Client: How can an antibody cover a site's greasy side chains without stranding the charged ones among them? My target is YhcF, a GntR-family transcriptional regulator from Eubacteriales, or possibly one domain of it: MEFRTDIPIYRQIATSIKEQIASGCLHPGDKLLSVREYSVFYEVSALTIQRAMQLLDREGVIHSQKGVGSFVKDGAGEIVKKDMVARLVKEFVTSMKNTGASKDEIMKLVEREAGEQEYDGT

The starting antibody Fv is: VH: QVQLKESGPGILQPSQTLSLTCSFSGFSLFFFYLMQSWIRQPSGKGLEWLAHIFVFESNQYNPSLKSRLKISKDTSNNQVFLKITSVDTADTATYYCVQGTMGYWGQGTSVTVSS VL: DIVLTQSPGSLAVSLGQRATISCRASESLFNINMNYLHWYQQKPGQPPKLLIYRVDKRASGIPDRFSGSGSRTDFTLTINPVEADDVATYYCQQSLLGLITFGAGTKLEIK

Structure prediction before any mutation:
Amino acid sequence: MEFRTDIPIYRQIATSIKEQIASGCLHPGDKLLSVREYSVFYEVSALTIQRAMQLLDREGVIHSQKGVGSFVKDGAGEIVKKDMVARLVKEFVTSMKNTGASKDEIMKLVEREAGEQEYDGT
Amino acid sequence: QVQLKESGPGILQPSQTLSLTCSFSGFSLFFFYLMQSWIRQPSGKGLEWLAHIFVFESNQYNPSLKSRLKISKDTSNNQVFLKITSVDTADTATYYCVQGTMGYWGQGTSVTVSS
Amino acid sequence: DIVLTQSPGSLAVSLGQRATISCRASESLFNINMNYLHWYQQKPGQPPKLLIYRVDKRASGIPDRFSGSGSRTDFTLTINPVEADDVATYYCQQSLLGLITFGAGTKLEIK
């Protein structure tokens, strides 16, 4: 996996696992790889994987069962969806502000686009 | 309906860079959260996965080709791109773009690397 | 990397009979609880079409004469009864943590 240099690697790994959940590569109830196995898969240190797994646990995406392993939590999909939407909105607003758009201009554009856009195939 | 359309150069010379575009239309509620992929198939042969891209670009590549592959996207135009550097005749194939967990495939674009 | 070995490479089956296609995965360094093994049908001039996902679940619109079974490294696609429309090449595919490997394919023909 290619890692960006401006984001901590453990956060990028946590995002990768969340994206696997959102896309259906991982399902609720699935057993995750061990720290050692993820270290081989992502080509990073065990410490980096531990930090990523701890972050996912804190966010309610996974949980651990002692002596068994870590698992994708029931409800993880909703948590991941909410997180991804919030990040997309934040990135959009940041991008618009970088072009010099004001809050009112951003809101006006969103309102027009949402009102005019037709959902094809839905 | 979800629709995918690949486009590419058709014919290349060895050592050139192959650039492919996948254009998406017909959104479902979760298109922004689905991964997009490139898969190729040489004529009369099997399928070979090339790359995945996700909305936040936790990109994944076929390890045997990783050094030659670059996947990217333009979300404002609903496009995904694949570049393959230093092509040779082994890169001659039909190239497919795929949405999600392989439920939606484009019709493919034929690429020939002539020597 | 996981290698998927399909057998047979081709088979000819009479209409109304059972066709059985095998897929064997090489052993992985990873311990995976869920079998992410899928089956695709590809007719000449068309892209692949998903038949079976996660070993034994039929994709939307796939008739129940297609079924999948297996676990760990040994998987089977069964077509029963075989119909004329089933002339195609069939691929198994494994997605291990997003990494994808395909089998070499099995061509099904009608006797």

Consultant: It takes close nonpolar packing, plus partners for polar groups that lose their water. Every structure and outcome here is a model's prediction, plausible but unverified. H: and L: mark the heavy and light chains, each numbered sequentially; unprefixed residues are the target's. Each design is built on, and compared with, the best so far, the working design.

Client: H:Y61 grazes E2, while L:Y36 lies against C25 and H27 and hydrogen-bonds to D30. Would you expect H:Y61→F with L:Y36→L to help engage the target?

Consultant: No, they should hinder engagement severely. No reliable pose emerges. Losing the hydroxyl that pairs with D30 may matter, though both tyrosines change together.

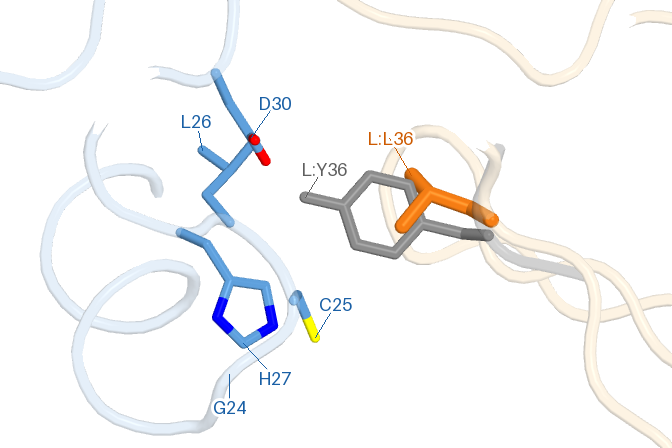
L:Y36→L overlaid on the earlier pose near C25, H27 and D30, with the old side chain gray, the new orange and the target blue. Each close-up shows one of several predicted models, with close polar atoms joined by dashes; some don't hold up in repeat predictions, and the text doesn't count them.

Client: L:N31 hydrogen-bonds through backbone to E37, and L:L96 brushes F41. Would L:N31→K with L:L96→M make a stronger or weaker candidate?

Consultant: Much weaker, the model suggests. It cannot place the binder with confidence, so no contacts explain why.

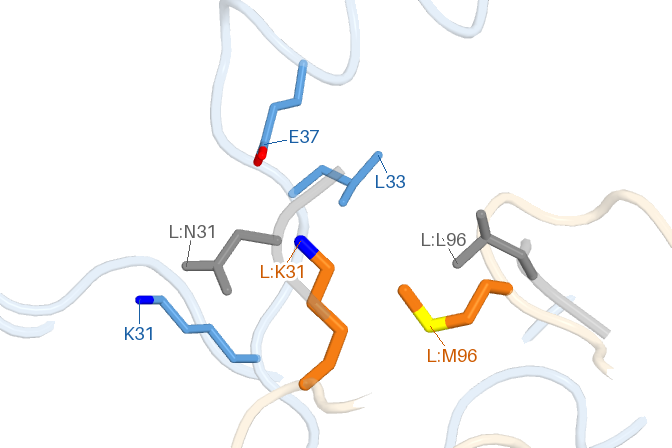
L:N31→K and L:L96→M overlaid on the earlier pose near K31, L33 and E37.

Client: L:I32 barely reaches L33. Might L:I32→Y, with L:Y36→F at the D30 contact, bind more poorly?

Consultant: Yes, far poorer binding is expected, again without a dependable pose. Phenylalanine keeps the ring but lacks the hydroxyl, adding to the suspicion that D30 needs its partner.

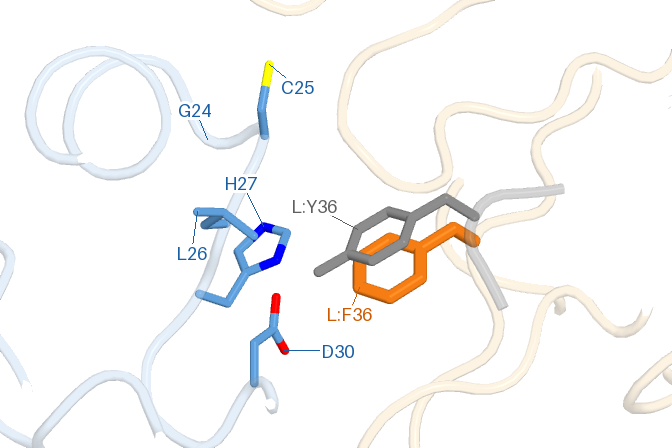
L:Y36→F near C25, H27 and D30.

Client: H:Q60 only skims S16, Q20 and F41. Should H:Q60→F help?

Consultant: Yes, it should, and this becomes the working design. The ring rests against F41 and Y42, while H:F54 gains S23 and C25. An aromatic patch probably suits phenylalanine better than a polar amide.

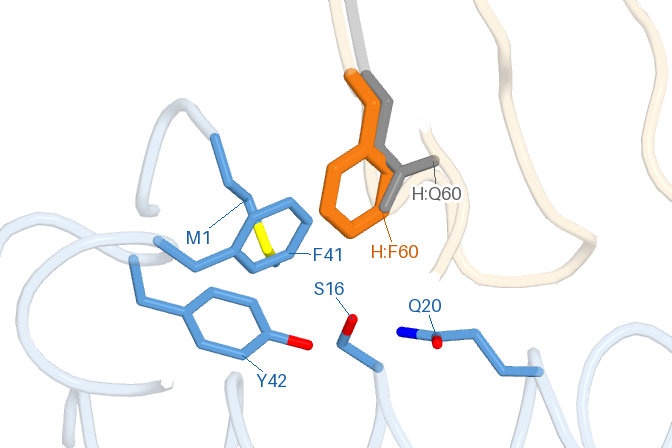
H:Q60→F near Q20, F41 and Y42.

Client: H:Y33 now contacts A22, K81, M84 and V85, hydrogen-bonding to K81's backbone. Is H:Y33→F, with H:F60→N at that aromatic patch, stronger or weaker?

Consultant: Weaker, by prediction. H:F33 keeps only M84 and V85, and H:N60 hardly touches F41. Either the lost hydrogen bond or the lost ring could be responsible.

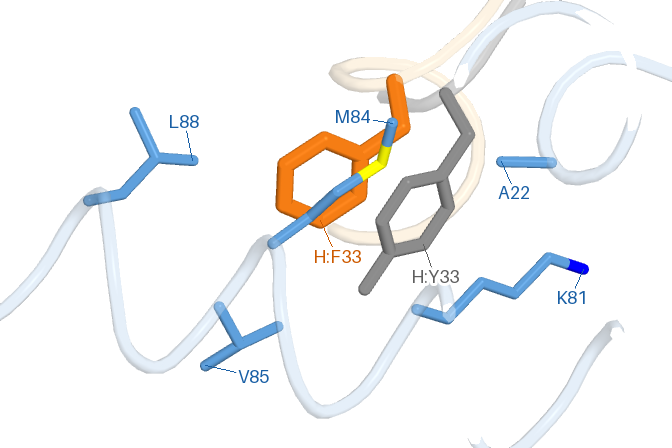
H:Y33→F near K81, M84 and V85.

Client: H:M35 sits against C25, and L:I32 now has no steady contact. Might H:M35→F with L:I32→V bind more poorly?

Consultant: Yes, that is the prediction. H:F35 adds S23 and L:V32 reaches K31 and F71, but H:V55 loses M84 and H:F60 loses Y42. The new packing may displace better packing.

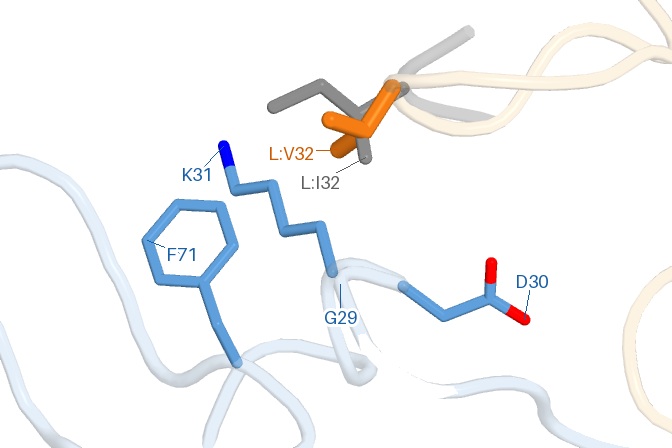
L:I32→V near K31 and F71.

Client: H:S58 nestles against M1 and S16 and hydrogen-bonds to E19. Would H:S58→T help?

Consultant: No, it should hinder engagement. Threonine bonds to S16 instead of E19, and H:F54 and H:V55 lose C25 and M84, respectively. One extra methyl apparently disturbs the hydroxyl's placement.

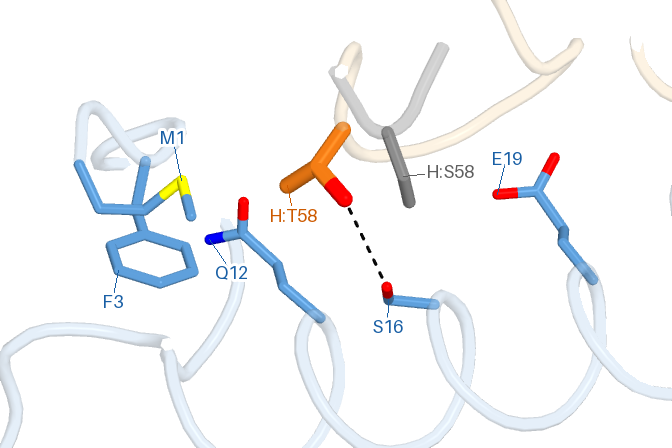
H:S58→T near M1, S16 and E19.

Client: L:N31 now grazes K31, and L:R54 hydrogen-bonds to H27. Stronger or weaker with L:N31→Y and L:R54→K?

Consultant: Weaker in the model. Lysine keeps the H27 bond and adds a salt bridge to D30, but the tyrosine finds no steady partner and H:S58 slips from S16. Those losses may outweigh the new charge pair.

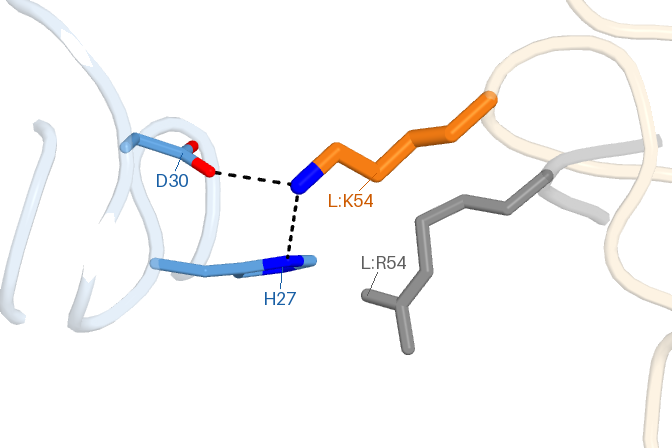
L:R54→K near H27 and D30.

Client: L:V55 has no steady target contact. Might L:V55→A, with L:N31→L beside K31, bind more poorly?

Consultant: Yes, much poorer binding is expected, with no trustworthy pose. The asparagine may shape its loop, but each replacement so far comes with a second change.

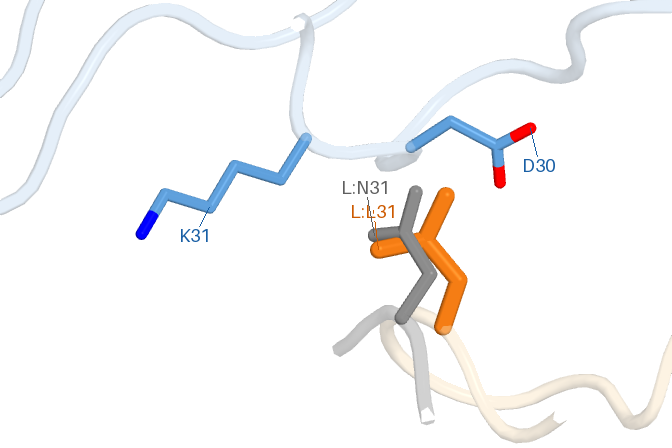
L:N31→L near D30 and K31.

Client: H:F56 packs against T15, E19, M84, R87 and L88, with a backbone hydrogen bond to E19. Would H:F56→L help, alongside H:S58→R at E19's other partner?

Consultant: No, they should hinder engagement greatly, and the pose becomes uncertain. Leucine may underfill the ring's space, and arginine may be too long for serine's.

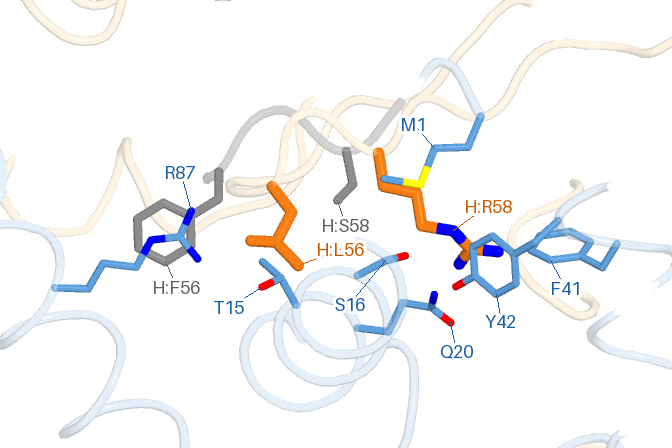
H:F56→L and H:S58→R overlaid on the earlier pose near T15, S16 and R87.

Client: Neither L:I32 nor L:M34 holds a steady contact. Are L:I32→Y and L:M34→R a stronger or weaker combination?

Consultant: Stronger, by prediction, and both enter the working design. Tyrosine covers P28 and G29; arginine lies against H27, hydrogen-bonds to P28's backbone and forms a salt bridge with D30. Both plausibly complement this loop. L:I32→Y also accompanies L:Y36→F earlier, so that setback points more toward the missing hydroxyl.

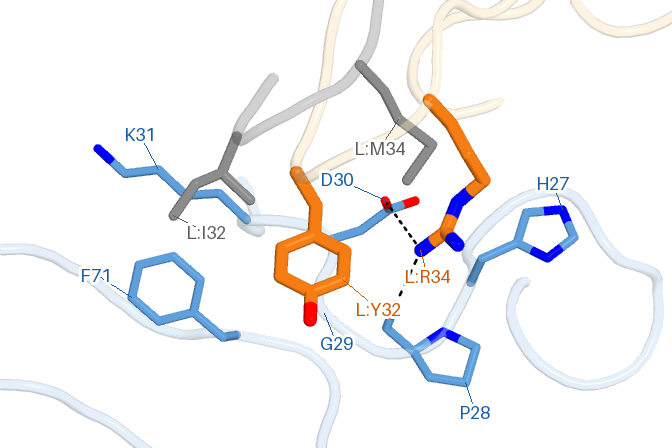
L:I32→Y and L:M34→R near H27, P28, G29 and D30.

Client: H:S58 still bonds to E19, while L:R54 now just brushes H27. Might H:S58→I with L:R54→L bind more poorly?

Consultant: Yes, poorer binding is expected. L:L54 still brushes H27. Isoleucine reaches M1, F3, Q12, I13, S16 and Y42, but cannot hydrogen-bond to E19, and H:F54 loses S23 and C25. Broader packing seems not to compensate.

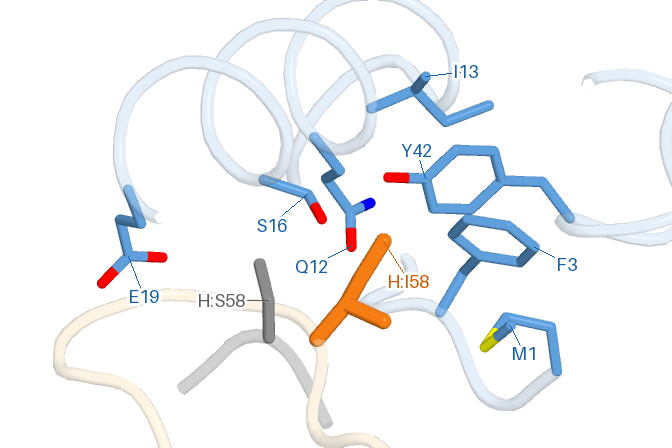
H:S58→I near F3, I13, E19 and Y42.

Client: H:E57 grazes E19, and L:G98 grazes C25. Would H:E57→G with L:G98→L help?

Consultant: Yes, they should, and both join the working design. Leucine settles against Q20 and F41, while glycine still barely meets E19. Filling space beside F41 could help, as could removing an acid near E19; their shares are unknown.

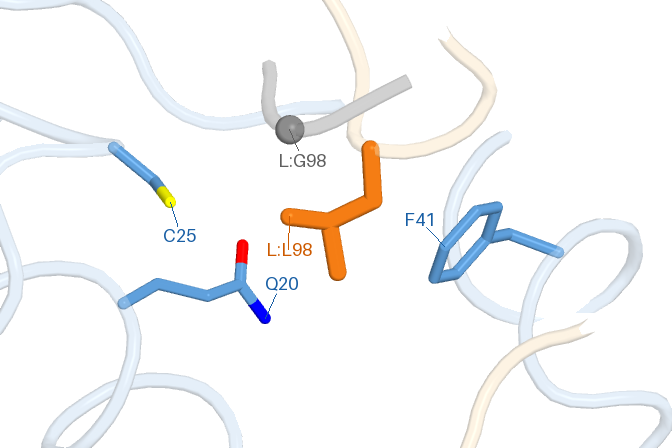
L:G98→L near Q20, C25 and F41.

Client: With H:G57 skimming E19 and H:S58 bonded to it, would H:G57→Y and H:S58→F be stronger or weaker?

Consultant: Weaker, the model says. Tyrosine reaches R4, I7, Q12 and T15, and phenylalanine covers the same patch as isoleucine. But serine's E19 bond disappears, and H:V55 loses E19 and M84. Bulk here probably pushes the loop out of position.

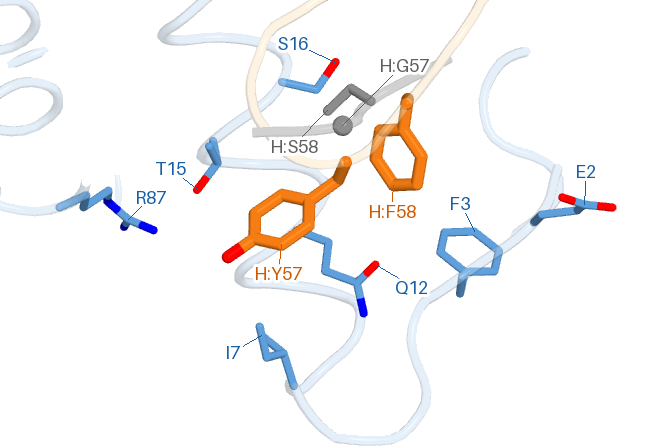
H:G57→Y and H:S58→F near F3, I7, Q12 and S16.

Client: H:F27 brushes Q117, E118 and D120, and H:F30 rests on V85. Might H:F27→V with H:F30→E bind more poorly?

Consultant: No, predicted binding is similar, so the working design stays. Neither new residue makes steady contact, suggesting that these rings contribute little.

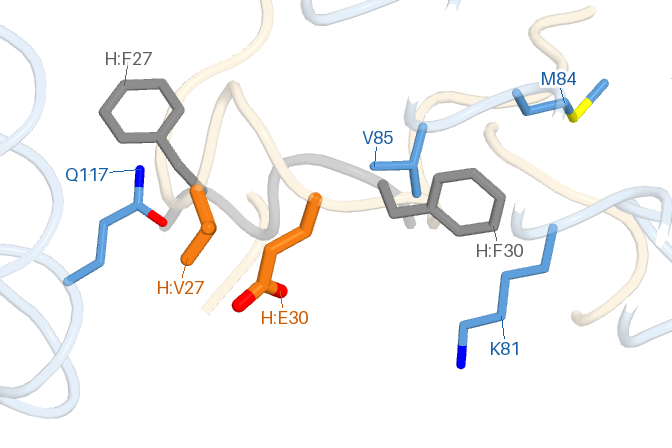
H:F27→V and H:F30→E near V85 and Q117.

Client: Which design comes out best overall?

Consultant: The one carrying H:E57→G, H:Q60→F, L:I32→Y, L:M34→R and L:G98→L. It has a confidently modelled interface and is predicted to bind far better than the start: VH: QVQLKESGPGILQPSQTLSLTCSFSGFSLFFFYLMQSWIRQPSGKGLEWLAHIFVFGSNFYNPSLKSRLKISKDTSNNQVFLKITSVDTADTATYYCVQGTMGYWGQGTSVTVSS VL: DIVLTQSPGSLAVSLGQRATISCRASESLFNYNRNYLHWYQQKPGQPPKLLIYRVDKRASGIPDRFSGSGSRTDFTLTINPVEADDVATYYCQQSLLLLITFGAGTKLEIK

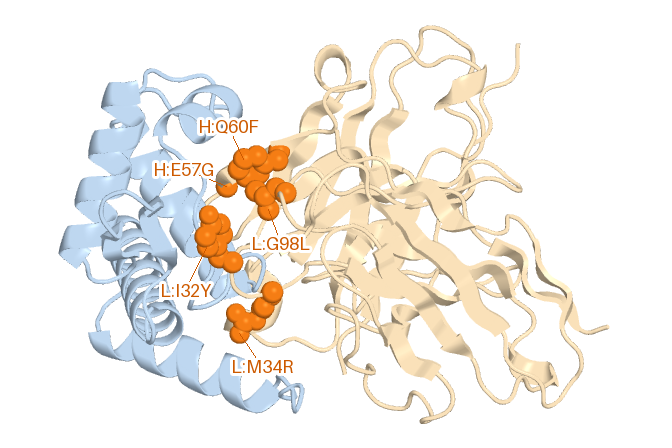
The final complex, with the target pale blue, the binder pale orange and changed side chains as orange spheres.

Client: What does this target want from a binder?

Consultant: The predictions favor nonpolar packing around F41 and Y42, most clearly from an aromatic ring at H:60, probably supported by L:L98 and L:L99. They favor retaining H:F54, H:V55 and H:F56 across E19 and its neighbors, including M84 and L88, with a small serine at H:58 bonding to E19. The loop from H27 to D30 appears to want hydrogen-bond donors and positive charge, supplied by L:Y36 and L:R34.

They argue against enlarging H:S58 and, less firmly because those changes come in pairs, against removing L:Y36's hydroxyl or replacing L:N31. Extra contacts seem a poor trade when they cost a well-placed hydrogen bond or loosen existing packing.